# Reworking a nanobody against a sperm-associated antigen 7 homolog

The starting design was a 113-residue nanobody set against a mostly helical surface of the sperm-associated antigen 7 homolog from Eumalacostraca. The target sequence may represent just one domain of the protein. Every structure and outcome described here was predicted by computer, and none was measured.

Target sequence: MDLLDSIMSKMAKPPSIDDKQKKLMREQQKVLDEARSKEREELSKFRRQMEQRVHSFILDDRLEKLRLEPMEQVARSVVRDVADVAGLTTYTFGVEGEDRYVMLFKKDYPLDERELHAYRNGLEWDPAQAQRLTAQLAEAQR

Starting nanobody: QVQLQESGGGLVQPGGSLRLSCAASGTIFNLLLAGWYRQAPGKERELVASIFNGSFTYYAESVEGRFTISRDNVKNTLYLQMNSLKPEDTAMYYCRDFPNNSWGQGTQVTVSS

A model of the two together, with the target as the first chain:
Amino acid sequence: MDLLDSIMSKMAKPPSIDDKQKKLMREQQKVLDEARSKEREELSKFRRQMEQRVHSFILDDRLEKLRLEPMEQVARSVVRDVADVAGLTTYTFGVEGEDRYVMLFKKDYPLDERELHAYRNGLEWDPAQAQRLTAQLAEAQR
Amino acid sequence: QVQLQESGGGLVQPGGSLRLSCAASGTIFNLLLAGWYRQAPGKERELVASIFNGSFTYYAESVEGRFTISRDNVKNTLYLQMNSLKPEDTAMYYCRDFPNNSWGQGTQVTVSS
């Protein structure tokens, strides 16, 4: 490549390939920053909504536990943090990617391993049935 | 274990103001989810106001607009500012920390001419 061609090539270039790449990279970064900002806003809104739900749950002395709707991991992490601030016990049940959810319990709730086992297996908790089974086992041992 | 002590009660004329304080002591606590209850003679204890994380407040309808709950994070103290007091506000006032279900001994508020 002779010297004149080199000079003319550099002088006649549109904004350099480096300048075009830099502009594209800045626009991509702007899109990513906006997406992250929106995600933070949505999580903050979700946190405020969850704080309101936890507040109402705590104030209602008739309630001992609260099963929340299935949520993704990020949302469940927010729930656990809100519940920790409020002094609630949390457990996670269900299957990741399908129906994984958090259940909240008031601090003084007498959580039974049989109850936990039921939830881990996708069943309802029936304390009357558990009492009947215990009585049947005691009778059978005679 | 959290111990709660209310103060600031007293005798006041109708239309007057009082500020109740609830100081927490003990090993570990925060008043991030706390409230004020009151109990008049012959009546059940009722929730007057509560606060969660400085972001959410609740007020009973009978006191809304007249009472303000607030918290001082530095002093670990819960307040109830009571304005425009009425004779029906006469009661023993209790502070409650919800996470630990802890109660103070109460402070008497009497609104009488």

Residues are numbered sequentially along each chain, without an antibody numbering scheme.

The nanobody's CDR2 lay along one target helix. Its Phe52 reached Glu51, Val54 and His55 there, as well as Val82 and Val85 on a second helix, while Ser50 and Asn53 made hydrogen bonds to the target's His55 and Glu51. The binder's Leu32, Leu33, Leu47, Tyr58, Phe98 and Pro99 covered a hydrophobic patch formed by Ile58, Leu59, Val85 and Ala86. At the edge, CDR3 contributed a salt bridge from Arg96 to the target's Asp61 and a hydrogen bond from Asn100 to its Lys107.

Each design below was built from the best one so far, called the baseline, and compared with it.

## 1. Tyr58 to Lys

The binder's Tyr58, in CDR2, rested against the target's Leu59. With lysine in its place, the design ranked better and became the baseline.

Lys58 still lay against Leu59. The methylene chain of a lysine can cover a hydrophobic neighbor while its charged tip stays in water, so the aromatic ring was apparently dispensable. That would account for tolerance, although the contacts did not explain the gain.

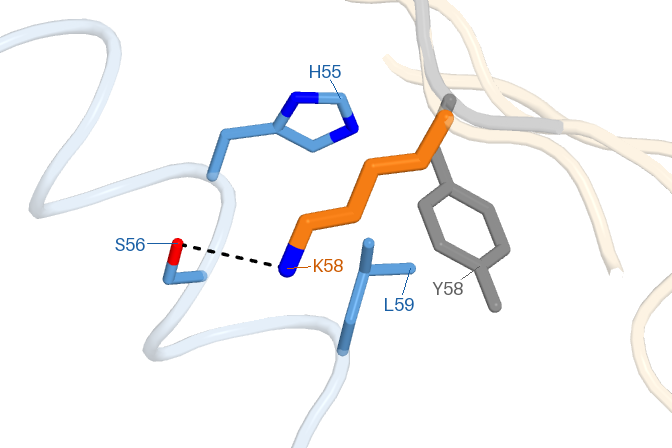
Tyr58 to Lys beside the target's His55, Ser56 and Leu59, with the old side chain in gray, the new one in orange and target residues in blue. These views use one predicted model apiece and draw its polar contacts as dashes; the text goes by what most predictions agree on, which may be fewer bonds.

## 2. Leu32 to Asn

In CDR1, Leu32 touched the target's Val85. Changing it to asparagine left predicted affinity about the same, and the baseline stayed.

Asn32 kept the Val85 contact. Elsewhere, the binder's Phe52 picked up the target's Ala86, and Lys58 reached His55. Since a polar residue of similar size served about as well, position 32 probably depended little on hydrophobic burial.

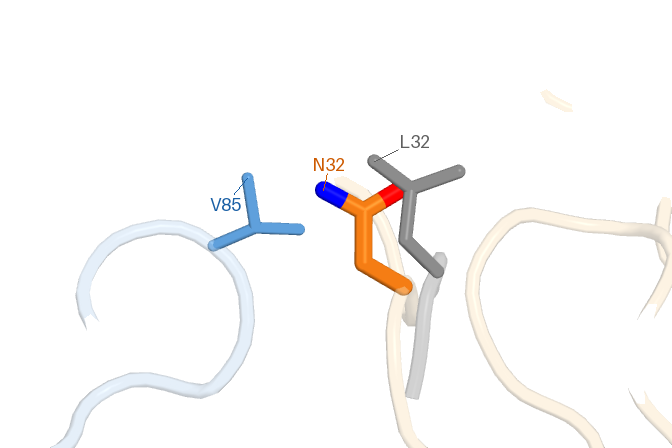
Leu32 to Asn next to the target's Val85.

## 3. Pro99 to Ile

Pro99 sat in CDR3, against the target's Ala86. The isoleucine design came out far behind in the prediction and was dropped.

It gave no reliable bound arrangement, so there were no new contacts to read. Proline restricts the backbone and presents a compact ring. Isoleucine may have loosened the loop, crowded the surface around Ala86, or both.

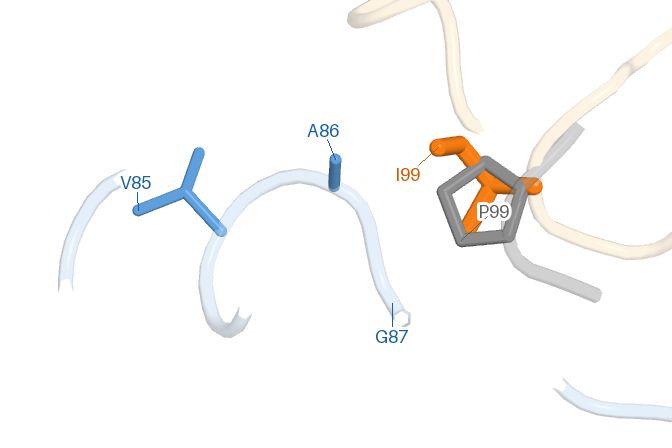
Pro99 to Ile, shown with the target's Val85, Ala86 and Gly87.

## 4. Ile51 to Met

The binder's Ile51, in CDR2, only grazed the target's His55. Methionine here ranked about level with the baseline and was not kept.

Met51 had the same marginal contact. This position usually points into the nanobody's own core, which may be why another hydrophobic side chain made little difference at the interface.

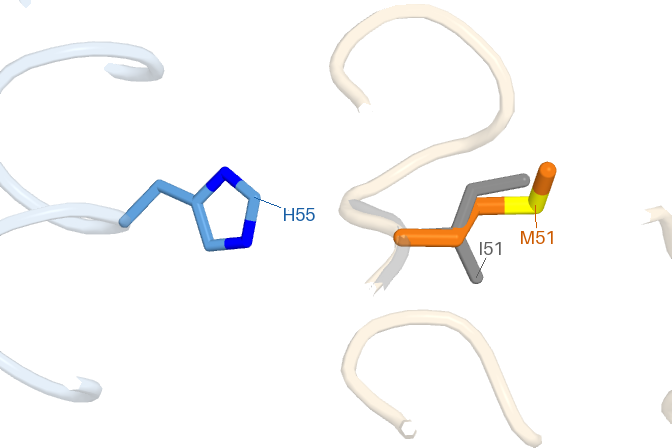
Ile51 to Met near the target's His55.

## 5. Ser50 to His, Ile51 to Thr and Phe56 to Asn

These changes all fell in CDR2. Ser50 hydrogen-bonded to the target's His55 and touched Leu59, Ile51 brushed His55, and Phe56 lay across Arg48, Glu51 and Gln52. Predicted affinity was far lower for the combination, which was discarded.

The model could not place this nanobody with confidence. Histidine might have been too large for the space serine filled beside His55, but none of these substitutions was tested alone, so the cause remained open.

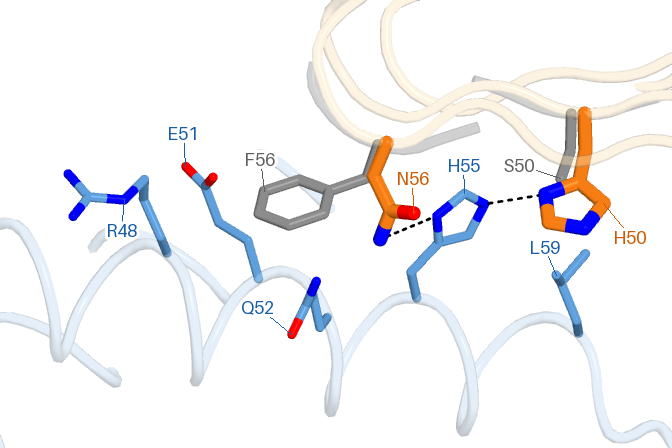
Phe56 to Asn and Ser50 to His, with the target's Arg48, Glu51, Gln52, His55 and Leu59.

## 6. Phe29 to Ala

Phe29, in CDR1, had no consistent contact with the target. Cutting it back to alanine made no real difference to the ranking, and the baseline was retained.

Ala29 also stayed clear of the target, which probably explained the tolerance. The result did not establish whether the phenylalanine mattered for the nanobody's own stability.

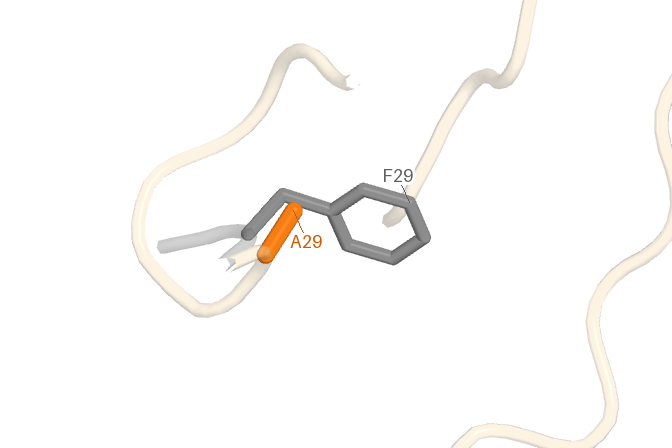
Phe29 to Ala, with no target residue close enough to be drawn.

## 7. Thr57 to Ile

The CDR2 residue Thr57 made only glancing contact with the target's His55. The isoleucine design was expected to bind about as well as the baseline and was not carried forward.

Ile57 made no lasting contact. The binder's Asn101 gained a hydrogen bond to the target's Asp108, while Leu32 lost Val85, Leu33 lost Ile58 and Phe52 lost Val82. These shifts may have offset one another, or may each have mattered little.

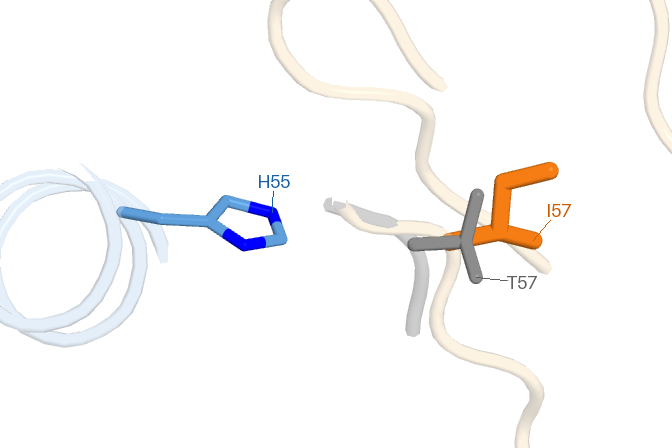
Thr57 to Ile beside the target's His55.

## 8. Phe98 to Trp

From CDR3, Phe98 covered the target's Ile58 and Leu59. Tryptophan gave what was expected to be a weaker binder, so phenylalanine stayed.

Trp98 reached the same residues, and the backbone of Pro99 even gained a hydrogen bond to the target's Lys107. The contacts therefore did not explain the decline. Possibly the larger indole fitted the patch less comfortably without finding more hydrophobic surface to cover.

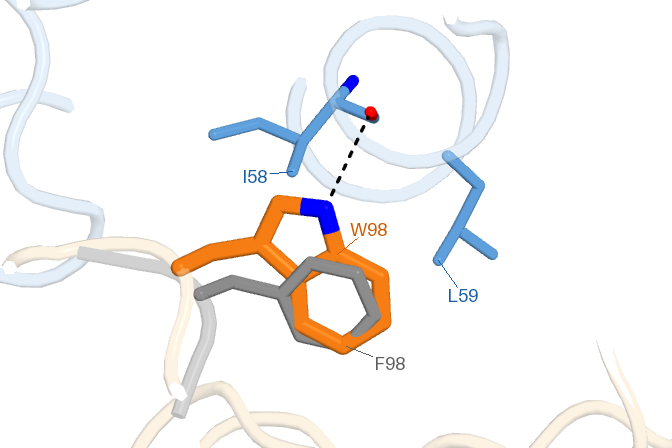
Phe98 to Trp against the target's Ile58 and Leu59.

## 9. Ser50 to Ala, Phe98 to Ile and Pro99 to Tyr

In the baseline, Ser50 bonded to the target's His55 and touched Leu59, Phe98 lay on Ile58 and Leu59, and Pro99 met Ala86. The design with all three replaced ranked far worse and was set aside.

No dependable complex emerged. Alanine removed the hydrogen-bonding hydroxyl, isoleucine replaced a flat ring with a branched chain, and tyrosine added bulk where proline had constrained the loop. The result agreed with the sensitivity of position 99 in design 3, though it could not be assigned to one change.

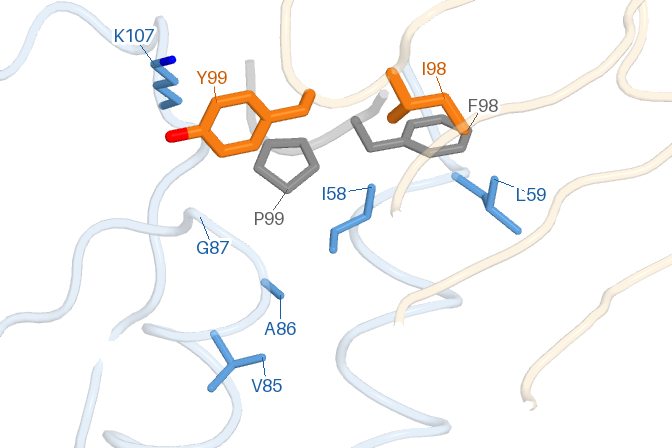
Pro99 to Tyr and Phe98 to Ile, with the target's Ile58, Leu59, Val85, Ala86, Gly87 and Lys107.

## 10. Ser50 to Gln, Phe52 to Gly and Arg96 to His

Ser50 had its contacts with the target's His55 and Leu59, and Phe52 spanned Glu51, Val54, His55, Val82 and Val85. Arg96, in CDR3, only just reached Asp61 in this baseline. Together, the changes put the design far behind in the prediction, and none was kept.

The binding position was too uncertain to interpret. Glycine at 52 would presumably have left a hollow between the target's helices, but the longer side chain at 50 or the loss of arginine could also have contributed.

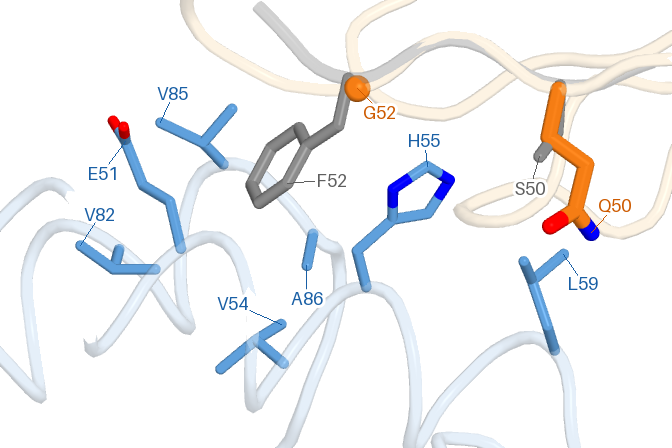
Phe52 to Gly and Ser50 to Gln, laid onto the baseline's pose with the target's Glu51, Val54, His55, Leu59, Val82, Val85 and Ala86.

## 11. Ile51 to Leu

This design returned to the binder's Ile51 and its faint contact with the target's His55. With leucine, predicted affinity was essentially unchanged, so the baseline held.

Leu51 likewise just skimmed His55. Taken with the methionine result, this suggested that similar hydrophobic residues were interchangeable here.

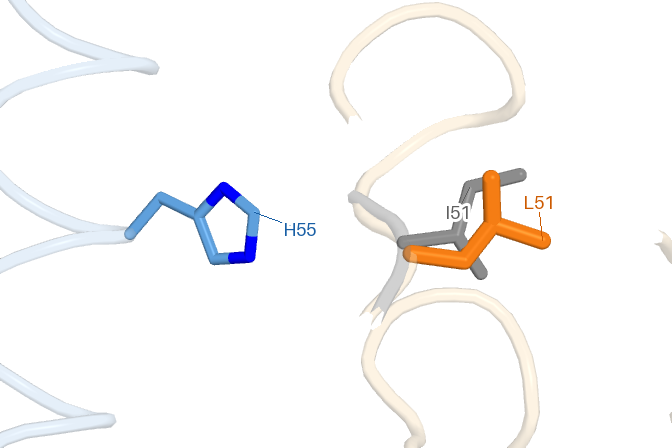
Ile51 to Leu near the target's His55.

## 12. Leu32 to Phe

Leu32, the CDR1 residue against the target's Val85, was next changed to phenylalanine. The design ranked worse and was rejected.

Phe32 touched Val85, but the binder's Phe52 no longer did. The added ring may have competed with Phe52 for that surface. Because asparagine had been tolerated, size seemed to matter more than polarity at position 32.

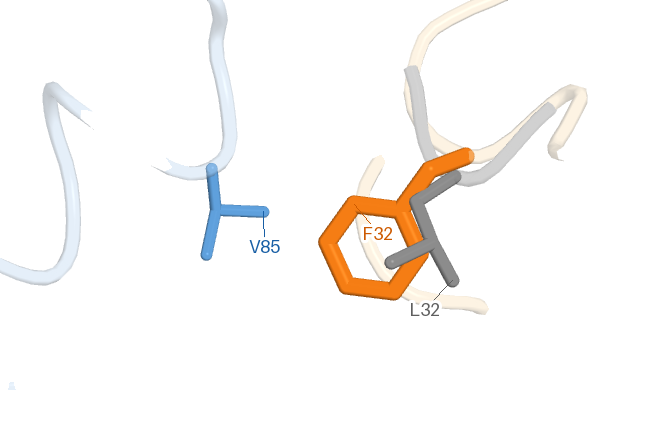
Leu32 to Phe next to the target's Val85.

## 13. Leu32 to Asn, Asn53 to Gly and Phe56 to Ser

Leu32 touched the target's Val85, while in CDR2 Asn53 hydrogen-bonded to Glu51 and Phe56 lay over Arg48, Glu51 and Gln52. This design was expected to be a far stronger binder, and it became the baseline with all three changes.

Asn32 stayed against Val85, and Gly53 hardly reached Glu51. The binder's Ser56 sat against Glu51 and His55 and made hydrogen bonds to Gln52 and His55. Its Lys58 gained a hydrogen bond to Gln52 and contact with His55, and Phe52 extended to Ala86.

A small hydroxyl side chain plausibly suited this polar stretch of helix better than a phenyl ring, and glycine may have let the turn settle closer. Asn32 alone had been neutral, which pointed toward the CDR2 changes or the combination, but neither Gly53 nor Ser56 was tested separately.

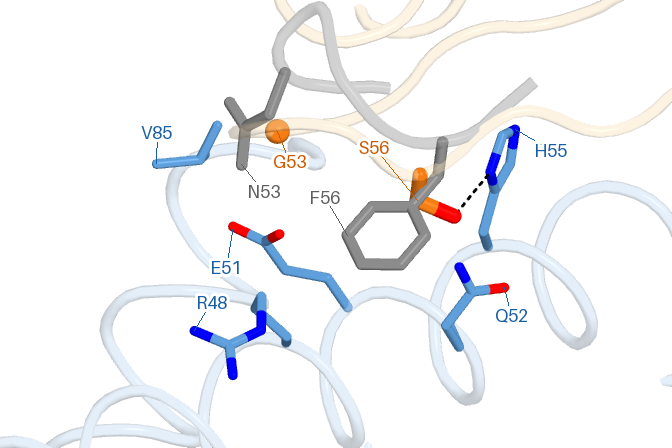
Phe56 to Ser and Asn53 to Gly, with the target's Arg48, Glu51, Gln52, His55 and Val85.

## 14. Leu33 to Ala

Leu33, in CDR1, pressed against the target's Ile58 and Ala86. Predicted affinity was higher with alanine, and this design took over as the baseline.

Ala33 only lightly touched Ile58, Val85 and Ala86, and Asn32 lost its contact with Val85. However, the binder's Phe52 now reached Ile58, and Arg96 again formed the salt bridge to the target's Asp61. The leucine had probably occupied room that Phe52 could use to better effect.

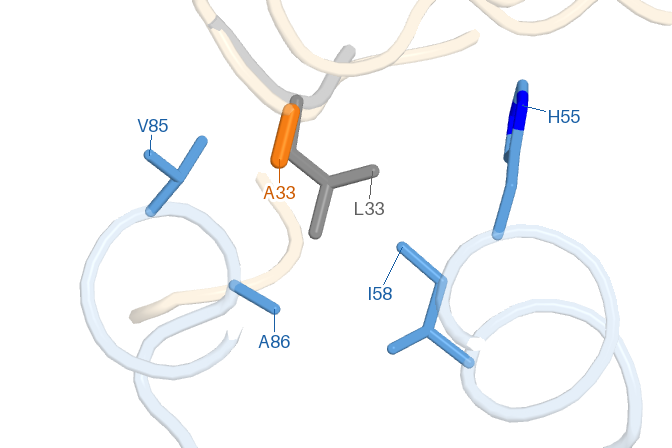
Leu33 to Ala among the target's His55, Ile58, Val85 and Ala86.

## 15. Phe52 to Trp

By now the binder's Phe52 contacted the target's Glu51, Val54, His55, Ile58, Val82, Val85 and Ala86. Swapping it for tryptophan sent the design far behind in the prediction, and the baseline stood.

No trustworthy pose was found. The likely reason was steric, since a pocket that enclosed phenylalanine so closely would have had little room for a fused double ring.

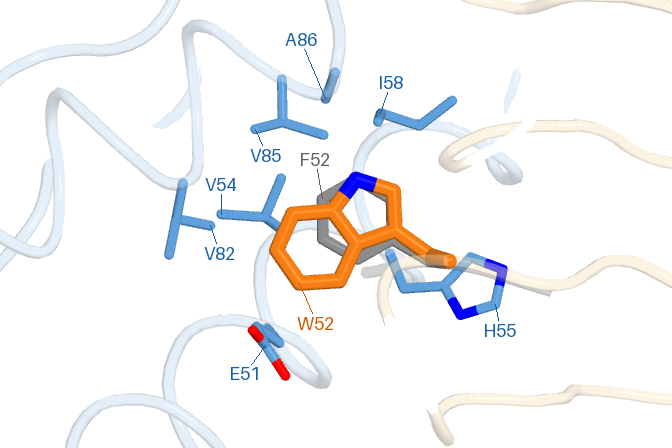
Phe52 to Trp with the target's Glu51, Val54, His55, Ile58, Val82, Val85 and Ala86.

## 16. Phe52 to Leu

The same Phe52, lodged between the target's helices, was changed to leucine. This design ranked about the same as the baseline and did not replace it.

Leu52 kept Glu51, Val54, His55, Val85 and Ala86 but fell short of Ile58 and Val82. In CDR1, Asn32 regained Val85 and Ala33 settled onto Ala86. The binder's Gly54 and Ser55 lost backbone hydrogen bonds to Glu51, and Ser55 lost contact with Arg48. The pocket apparently accepted a smaller aliphatic residue, perhaps with CDR1 compensating.

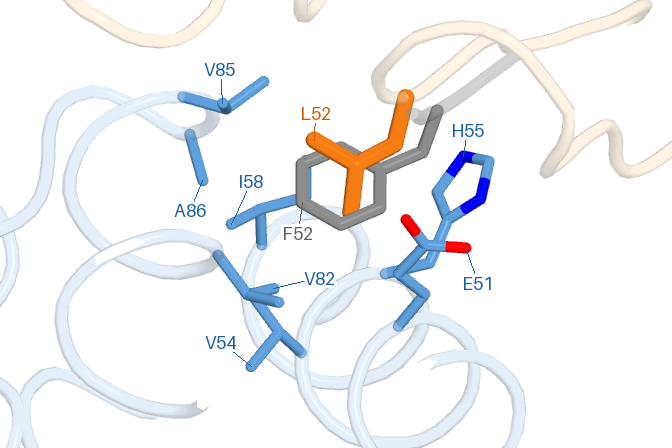
Phe52 to Leu with the target's Glu51, Val54, His55, Ile58, Val82, Val85 and Ala86.

## The best design and what this target wants

Design 14 was the best overall. It carried Leu32 to Asn, Leu33 to Ala, Asn53 to Gly, Phe56 to Ser and Tyr58 to Lys, ranked far better than the start, and had a confidently predicted interface.

Final nanobody: QVQLQESGGGLVQPGGSLRLSCAASGTIFNLNAAGWYRQAPGKERELVASIFGGSSTKYAESVEGRFTISRDNVKNTLYLQMNSLKPEDTAMYYCRDFPNNSWGQGTQVTVSS

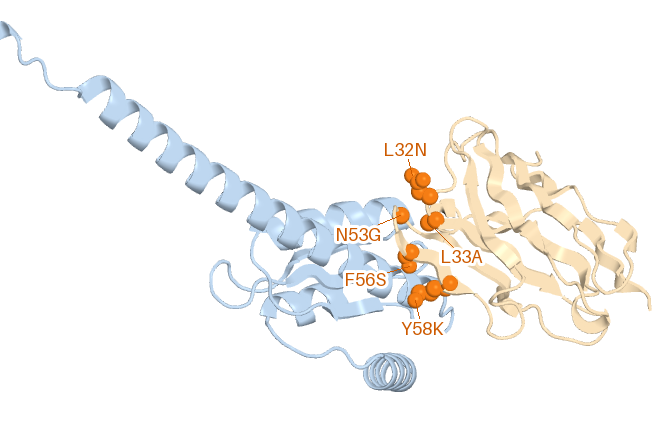
The whole final complex, with the target in pale blue, the binder in pale orange and side chains that differ from the start as orange spheres.

The predictions favored a medium-sized hydrophobic residue, phenylalanine or leucine, at binder position 52, in the pocket around the target's Val54, His55, Val85 and Ala86. Beside it, they favored alanine over leucine at 33, and leucine or asparagine at 32. The rest of the hydrophobic patch was covered by the binder's Phe98 on Ile58 and Leu59, framework Leu47 on Leu59, and Pro99 on Ala86.

Along the target's polar stretch, the preferred CDR2 had mostly small or flexible residues. Its Ser50 bonded to His55, and its Gly54 and Ser55, following Gly53, bonded to Glu51. The binder's Ser56 bonded to Gln52 and His55, while Lys58 bonded to the target's Gln52 and Ser56 and lay on Leu59. From CDR3, Arg96 paired with Asp61.

The substitutions tried singly at binder positions 29, 51 and 57 offered no predicted gain. Replacing Pro99 was strongly disfavored, and every design that altered Ser50 ranked far worse, though always alongside other changes. Above all, the predictions argued against extra bulk in the hydrophobic center, whether as phenylalanine at 32 or tryptophan at 52 or 98.